The target is a bacterial PH domain-containing protein.

Target sequence: MAKYERRLKGNFNELLDWLHRDITNGSVSVSYEDGSDITMGDVKMAVRVYERYSMAGSNRVSLNITLVGKEQEIFISAITSGGSQAVFFKINTIGEETFLELCRDSVENYILKRQ

Starting minibinder: DEDEEERKRRIKRLLRLIKVYGQAINVLIQFVDENDPEEVKIVVKMIEELLKKIISLIKKLIKELQ

Modelled complex:
């Protein structure tokens, strides 16, 4: 399991759409699996779940993104996990890290573009 | 058996969603400014909504396992 967390300033819906585009276009084997959105008062939360096949591990890797925001303040937490826990822990780690790098690179590019 | 395989797939999806919503609760707690009581009130209500979703998923799981 690998994790990326980041606080940033931005537009919540803009970042959400930016991430969705980059993640789904970043690999031919990515599928969008689940999502949920909650808005209450001035706080927004979104959950997005993606899966990708890892050639290195011959397994599926999941990416779970949680985005929480208020006004321009945004917090993102992204976590990846592999398919089989009982087999080849080192191979699962590579797939988790590369899928997480896709998400991290998208967030960091968003931050740079807003500058 | 196609019905048993479909049941297994539904169980896996339900377990995944429970985990996902549990993580969302944790992230909300990480986000909230403890010194802002109005923000805390909002986040607590969001957590309540997520707990209701988790309970609904648990009820579906119990039904699948009967």
């Amino acid at each position: 399991m690998a994790k990326y967390e980041r606080r940033l300033k931005g537009n919540f819906n803009e970042l959400l759409d930016w991430l969705h585009r980059d993640i789904t276009n970043g690999s031919v084997s990515v599928s969008y699996e689940d999502g949920s959105d909650i808005t209450m008062g001035d706080v927004k939360m979104a959950v997005r779940v993606y899966e990708r096949y890892s050639m290195a591990g011959s397994n599926r890797v999941s990416l779970n993104i949680t985005l929480v925001g208020k006004e321009q303040e945004i917090f993102i937490s992204a976590i990846t996990s592999g398919g089989s826990q009982a087999v080849f822990f080192k191979i699962n780690t590579i797939g988790e890290e590369t899928f997480l790098e896709l998400c991290r690179d998208s967030v960091e590019n968003y931050i740079l573009k807003r500058q | 058996d196609e019905d048993e395989e479909e049941r297994k797939r539904r169980i896996k999806r339900l377990l995944r969603l429970i985990k996902v919503y549990g993580q969302a609760i944790n992230v909300l707690i990480q986000f909230v400014d403890e010194n802002d009581p109005e923000e805390v009130k909002i986040v607590v209500k969001m957590i309540e909504e997520l707990l209701k979703k988790i309970i609904s998923l648990i009820k579906k799981l119990i039904k699948e396992l009967q």

All structures and effects described here come from comparing computed models, and none has been measured.

The first candidate carries A24N and I42V. Binder A24 only grazes target M45, V47 and T66, while binder I42 packs against target M40 and V43. Predicted affinity falls far below that of the starting design. N24 hydrogen-bonds to T66 and V42 keeps the same partners, but binder F31 loses target F75. Asparagine may crowd a tight site, though the substitutions cannot be separated.

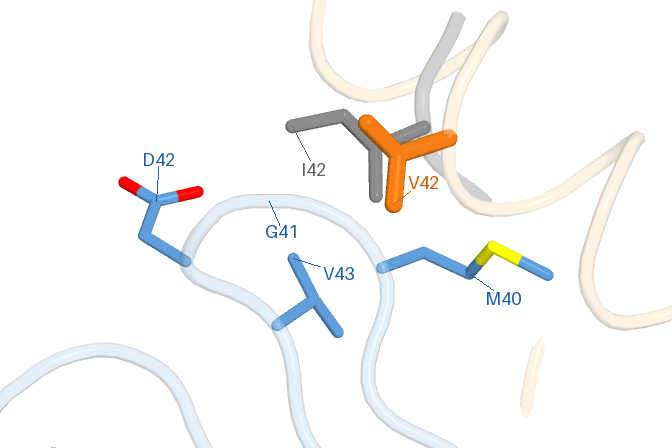
I42V beside target M40 and V43, with the old side chain gray, the new one orange and target residues blue. Throughout, dashed lines are the polar contacts of just the one model drawn; the discussion ignores those that don't recur across predictions.

Next, R16Q replaces an arginine salt-bridged to target D34 and E51, and Q23E alters a glutamine resting on target I79. Predicted affinity is about level with the starting design, the current lead. Q16 gives up both bridges, while E23 gains one to target K3, so loss and gain may cancel.

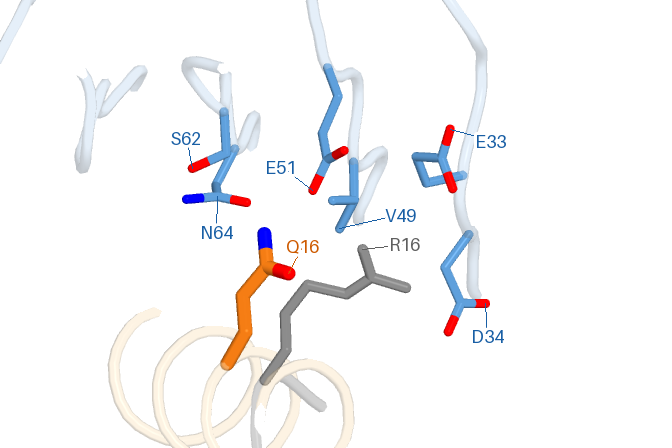
R16Q near target D34, V49 and E51.

Y21F and V27Q change a tyrosine lying against target S36 and a valine contacting target T66, F75 and S77. This candidate scores far below the current lead, and the model cannot place it reliably. Losing the hydroxyl or burying an amide could be responsible, but there are no dependable contacts to judge by.

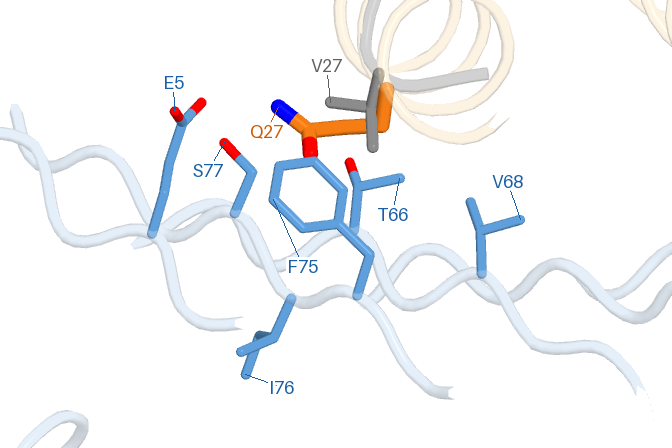
V27Q, overlaid on the earlier design's pose, near target T66, F75 and S77.

V27A shortens the same valine, and F31Y adds a hydroxyl to a ring that sits on target V68, G69, K70 and F75. Predicted binding hardly moves. A27 retains only T66, and Y31 keeps V68 and F75. New hydrogen bonds from binder K19 to target S81 and binder Q23 to target N64 may offset the reduced packing.

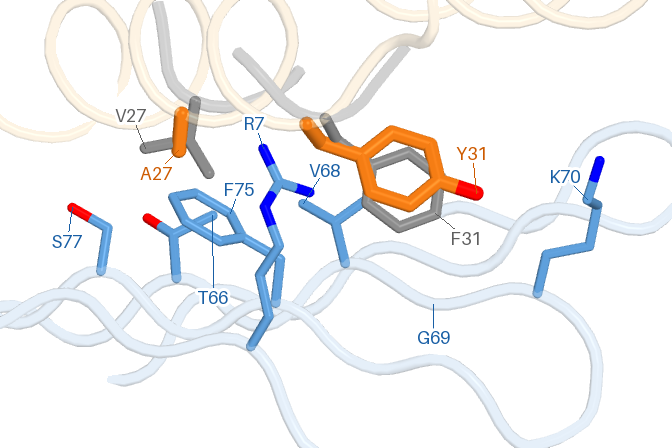
F31Y and V27A with target T66, V68, K70 and F75.

Another candidate pairs Q23H, at the contact with target I79, with V27F, over target T66, F75 and S77. It scores about the same as the current lead. H23 hydrogen-bonds to S77 and F27 extends to target V68 and I76, but binder F31 loses target G69 and K70. The neighboring rings may compete for one surface.

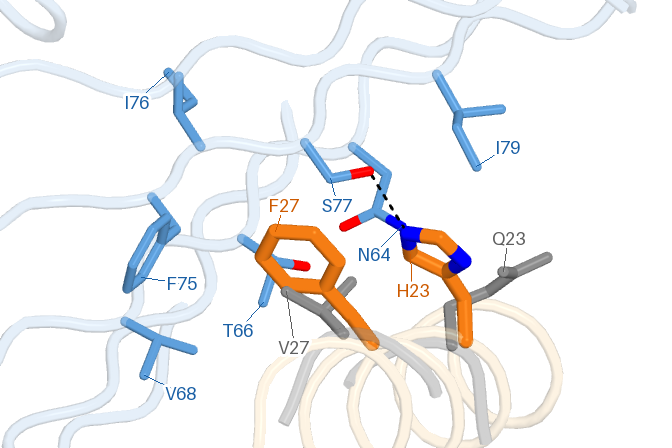
V27F and Q23H with target V68, F75, S77 and I79.

V27A returns alongside F31W, changing the valine over target T66 and the ring on target V68, G69, K70 and F75. Predicted affinity rises, and this candidate becomes the current lead. W31 reaches target V43 while holding V68, K70 and F75, although binder D36 loses its salt bridge to K70. Because V27A brought no gain with tyrosine, the broader indole plausibly helps, perhaps using room left by alanine.

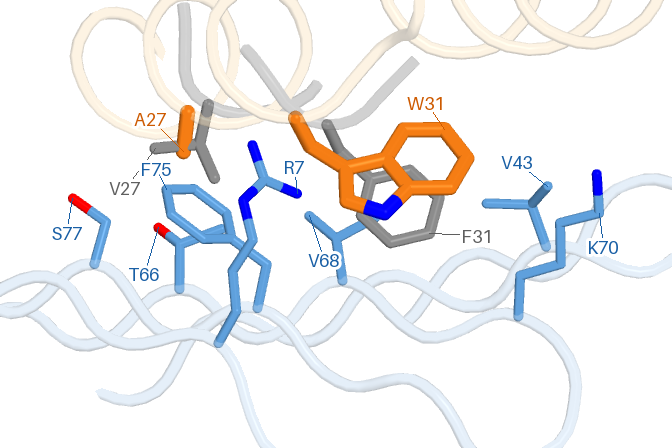
F31W and V27A with target V43, T66, V68 and F75.

A24F enlarges the alanine close to target M45, V47 and T66, and L50K puts a charge in place of a leucine touching target I38. Predicted affinity is far lower, and no trustworthy binding pose emerges. The ring may not fit, or lysine may suit the nonpolar I38 surface poorly.

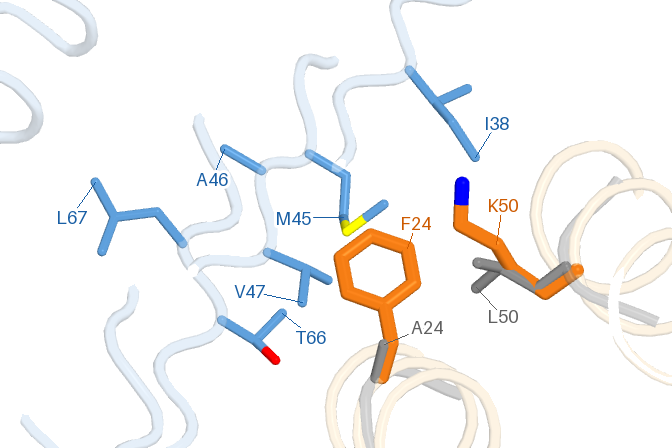
A24F and L50K, overlaid on the earlier design's pose, near target I38, M45, V47 and T66.

W31F restores phenylalanine where tryptophan covers target V43, V68, K70 and F75, while S56E changes a serine with no consistent target contact. Predicted affinity is essentially unchanged. F31 loses V43 but adds target G69 and E73, binder D36 regains its bridge to K70, and E56 stays out of contact. Phenylalanine thus appears workable here, which tempers the case for tryptophan alone.

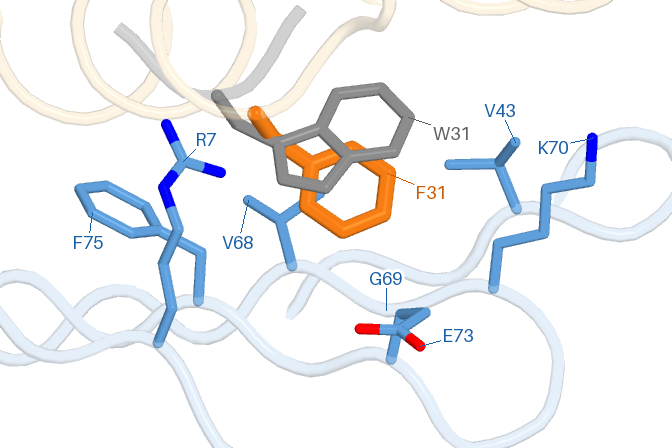
W31F among target V43, V68, K70 and F75.

K45G removes a second-helix side chain that lies against target M40. The substitution is predicted to boost binding and joins the current lead. G45 scarcely reaches M40, but hydrogen bonds appear along the first helix, from binder R13 to the target E33 backbone, the binder V20 backbone to target N64, and binder Y21 to target D34. Glycine usually destabilizes helices, so the gain may reflect a small shift in how the binder sits.

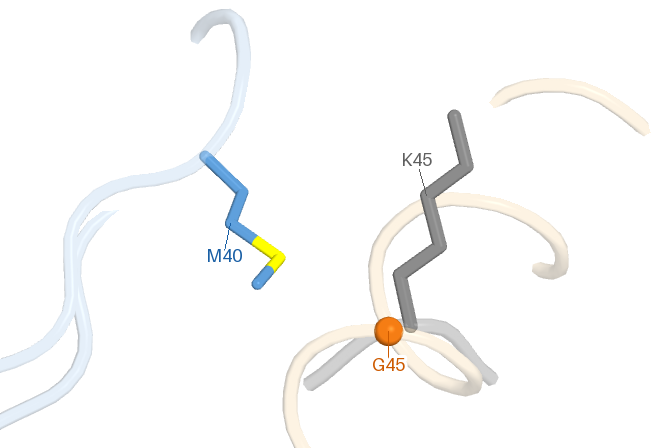
K45G beside target M40.

Y21Q replaces a tyrosine that now hydrogen-bonds to target D34 and packs against target S36 and V47, and L28F enlarges a leucine on target M45 and V68. Predicted affinity falls sharply. Q21 makes no stable contact, whereas F28 keeps leucine's partners. Both the missing tyrosine and the added bulk could contribute.

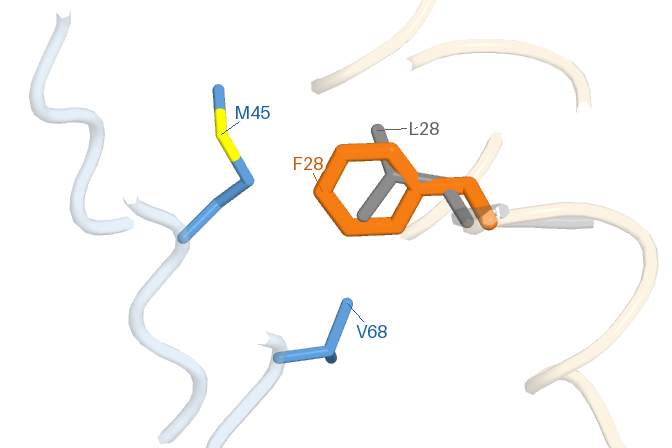
L28F against target M45 and V68.

Q30D changes a residue that touches target F75 and hydrogen-bonds through the backbone to target R7. With it comes W31Y, on the target V43, V68, K70 and F75 patch. The pair scores below the current lead. D30 forms a salt bridge with target K3 but sits near the like-charged target E5, and Y31 loses V43 and K70. Repulsion and reduced packing are both plausible costs.

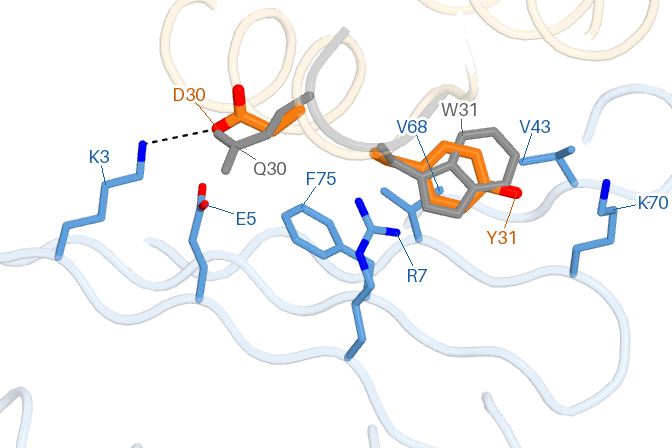
W31Y and Q30D with target K3, E5, V43 and F75.

W31M alone exchanges the indole on target V43, V68, K70 and F75 for a flexible chain. It is predicted to diminish binding greatly. M31 still touches much of the patch but misses V43, and the hydrogen bonds that arrived with K45G disappear. As phenylalanine also missed V43 at no evident cost, the loss of a rigid aromatic face is the likelier reason.

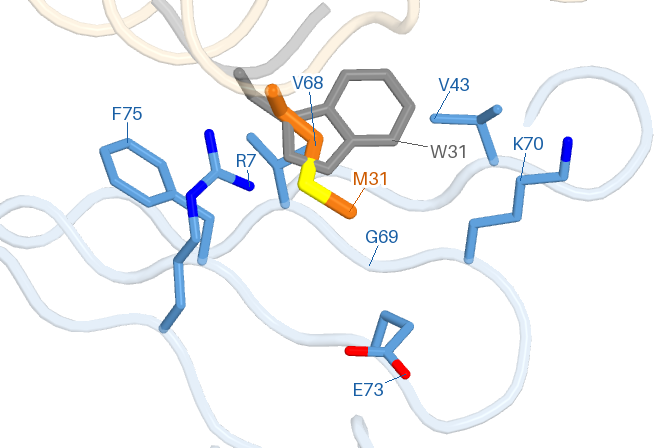
W31M among target V43, V68, K70 and F75.

K19R changes a lysine that brushes target S81, and L28Y revisits the leucine on target M45 and V68. Predicted affinity is much lower. R19 hydrogen-bonds to S81, and Y28 reaches the backbone of target A46 and L67, but binder L17 loses target D34 and binder Y21 loses target S36. A ring at 28 may wedge the helix out of position, consistent with the L28F candidate, though neither isolates it.

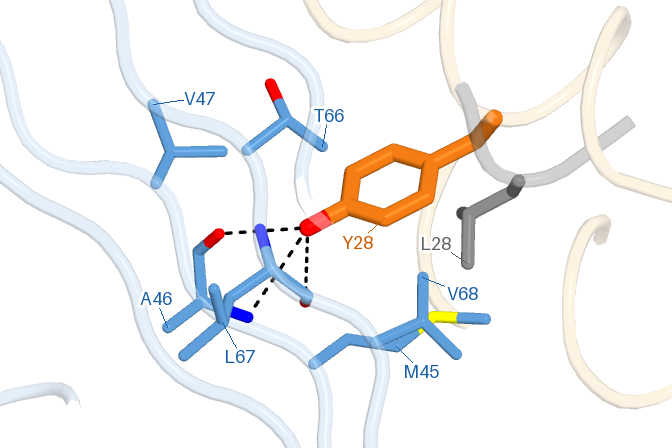
L28Y with target M45, A46, L67 and V68.

V20S and A24S place serines where valine contacts target V49 and N64 and alanine lightly touches target V47 and T66. This candidate scores above the current lead and replaces it. S20 keeps valine's partners, S24 hydrogen-bonds to N64 and T66, and binder Y21 adds a hydrogen bond to the target G35 backbone. Small hydroxyl groups probably satisfy this polar patch without crowding it, though neither serine is tested alone.

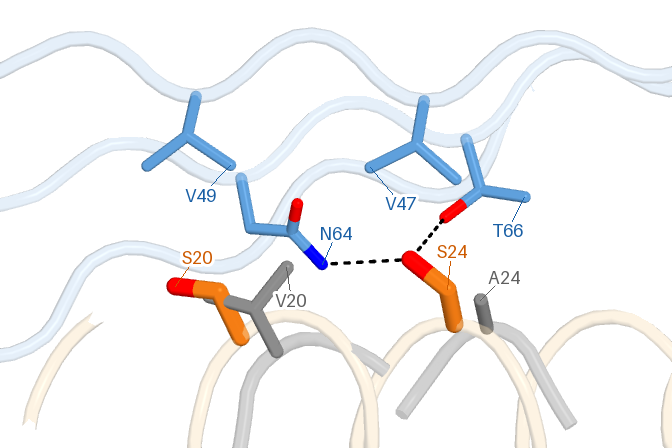
V20S and A24S with target V49, N64 and T66.

S24N alters the serine bonded to target N64 and T66, and W31L replaces the tryptophan on target V43, V68, K70 and F75. Predicted affinity drops steeply. N24 preserves the hydrogen bonds, but L31 keeps only V68 and F75. The result echoes the earlier N24 and M31 candidates, so excess size at 24 and loss of the ring may both matter.

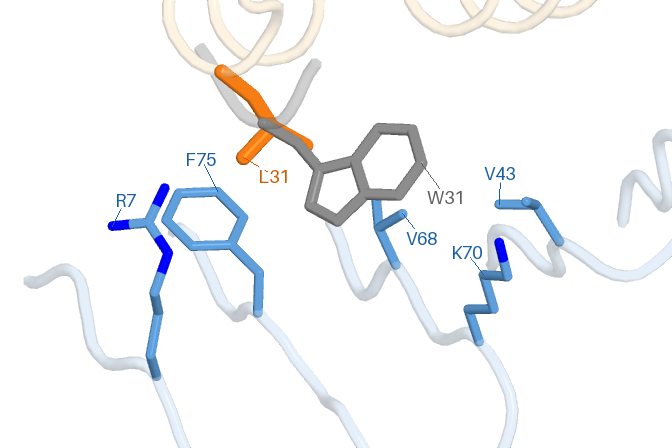
W31L near target V43, V68, K70 and F75.

K53Q neutralizes a lysine salt-bridged to target D34. Predicted affinity stays about the same, and the current lead is retained. Q53 hydrogen-bonds to target S36 instead, suggesting that either polar contact serves.

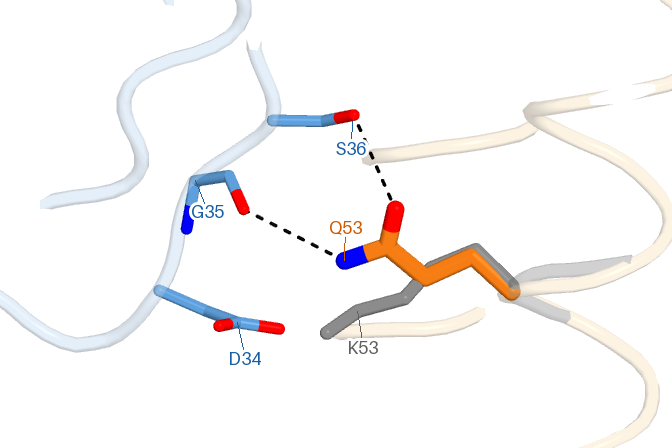
K53Q near target D34 and S36.

The best design combines V20S, A24S, V27A, F31W and K45G. Its modelled interface is confident, and its predicted affinity is far higher than that of the starting design.

Final sequence: DEDEEERKRRIKRLLRLIKSYGQSINALIQWVDENDPEEVKIVVGMIEELLKKIISLIKKLIKELQ

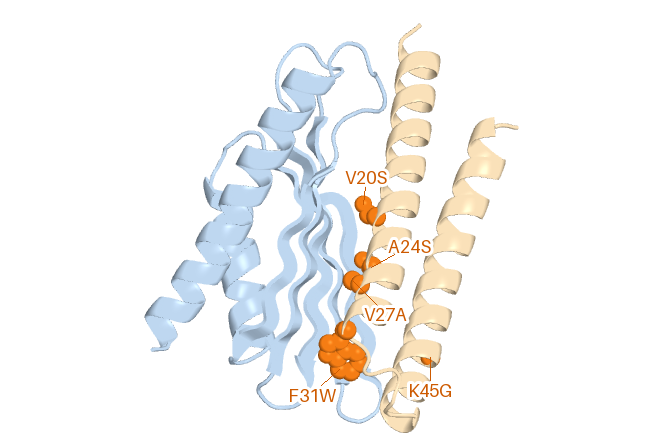
The final complex, with the target pale blue, the binder pale orange and side chains that differ from the start as orange spheres.

The predictions favor a binder whose first helix matches the varied chemistry of the target's strands. Position 31 prefers tryptophan or phenylalanine over target V68, K70 and F75, with alanine sufficient at 27. Small serines at 20 and 24 suit the region around target N64 and T66, and Y21 is worth keeping against target D34, S36 and V47. Binder L28, I42, M46 and L50 supply nonpolar cover for target I38, M40, V43 and M45, while glycine is favored over lysine at 45. Binder R13, R16, E39 and K53 pair with target charges, although those at 16 and 53 appear replaceable.

The clearest substitution to avoid is methionine at 31. On evidence from paired substitutions, the predictions also disfavor leucine there, residues larger than serine at 24, rings at 28, replacement of Y21, glutamine at 27, aspartate at 30 and lysine at 50.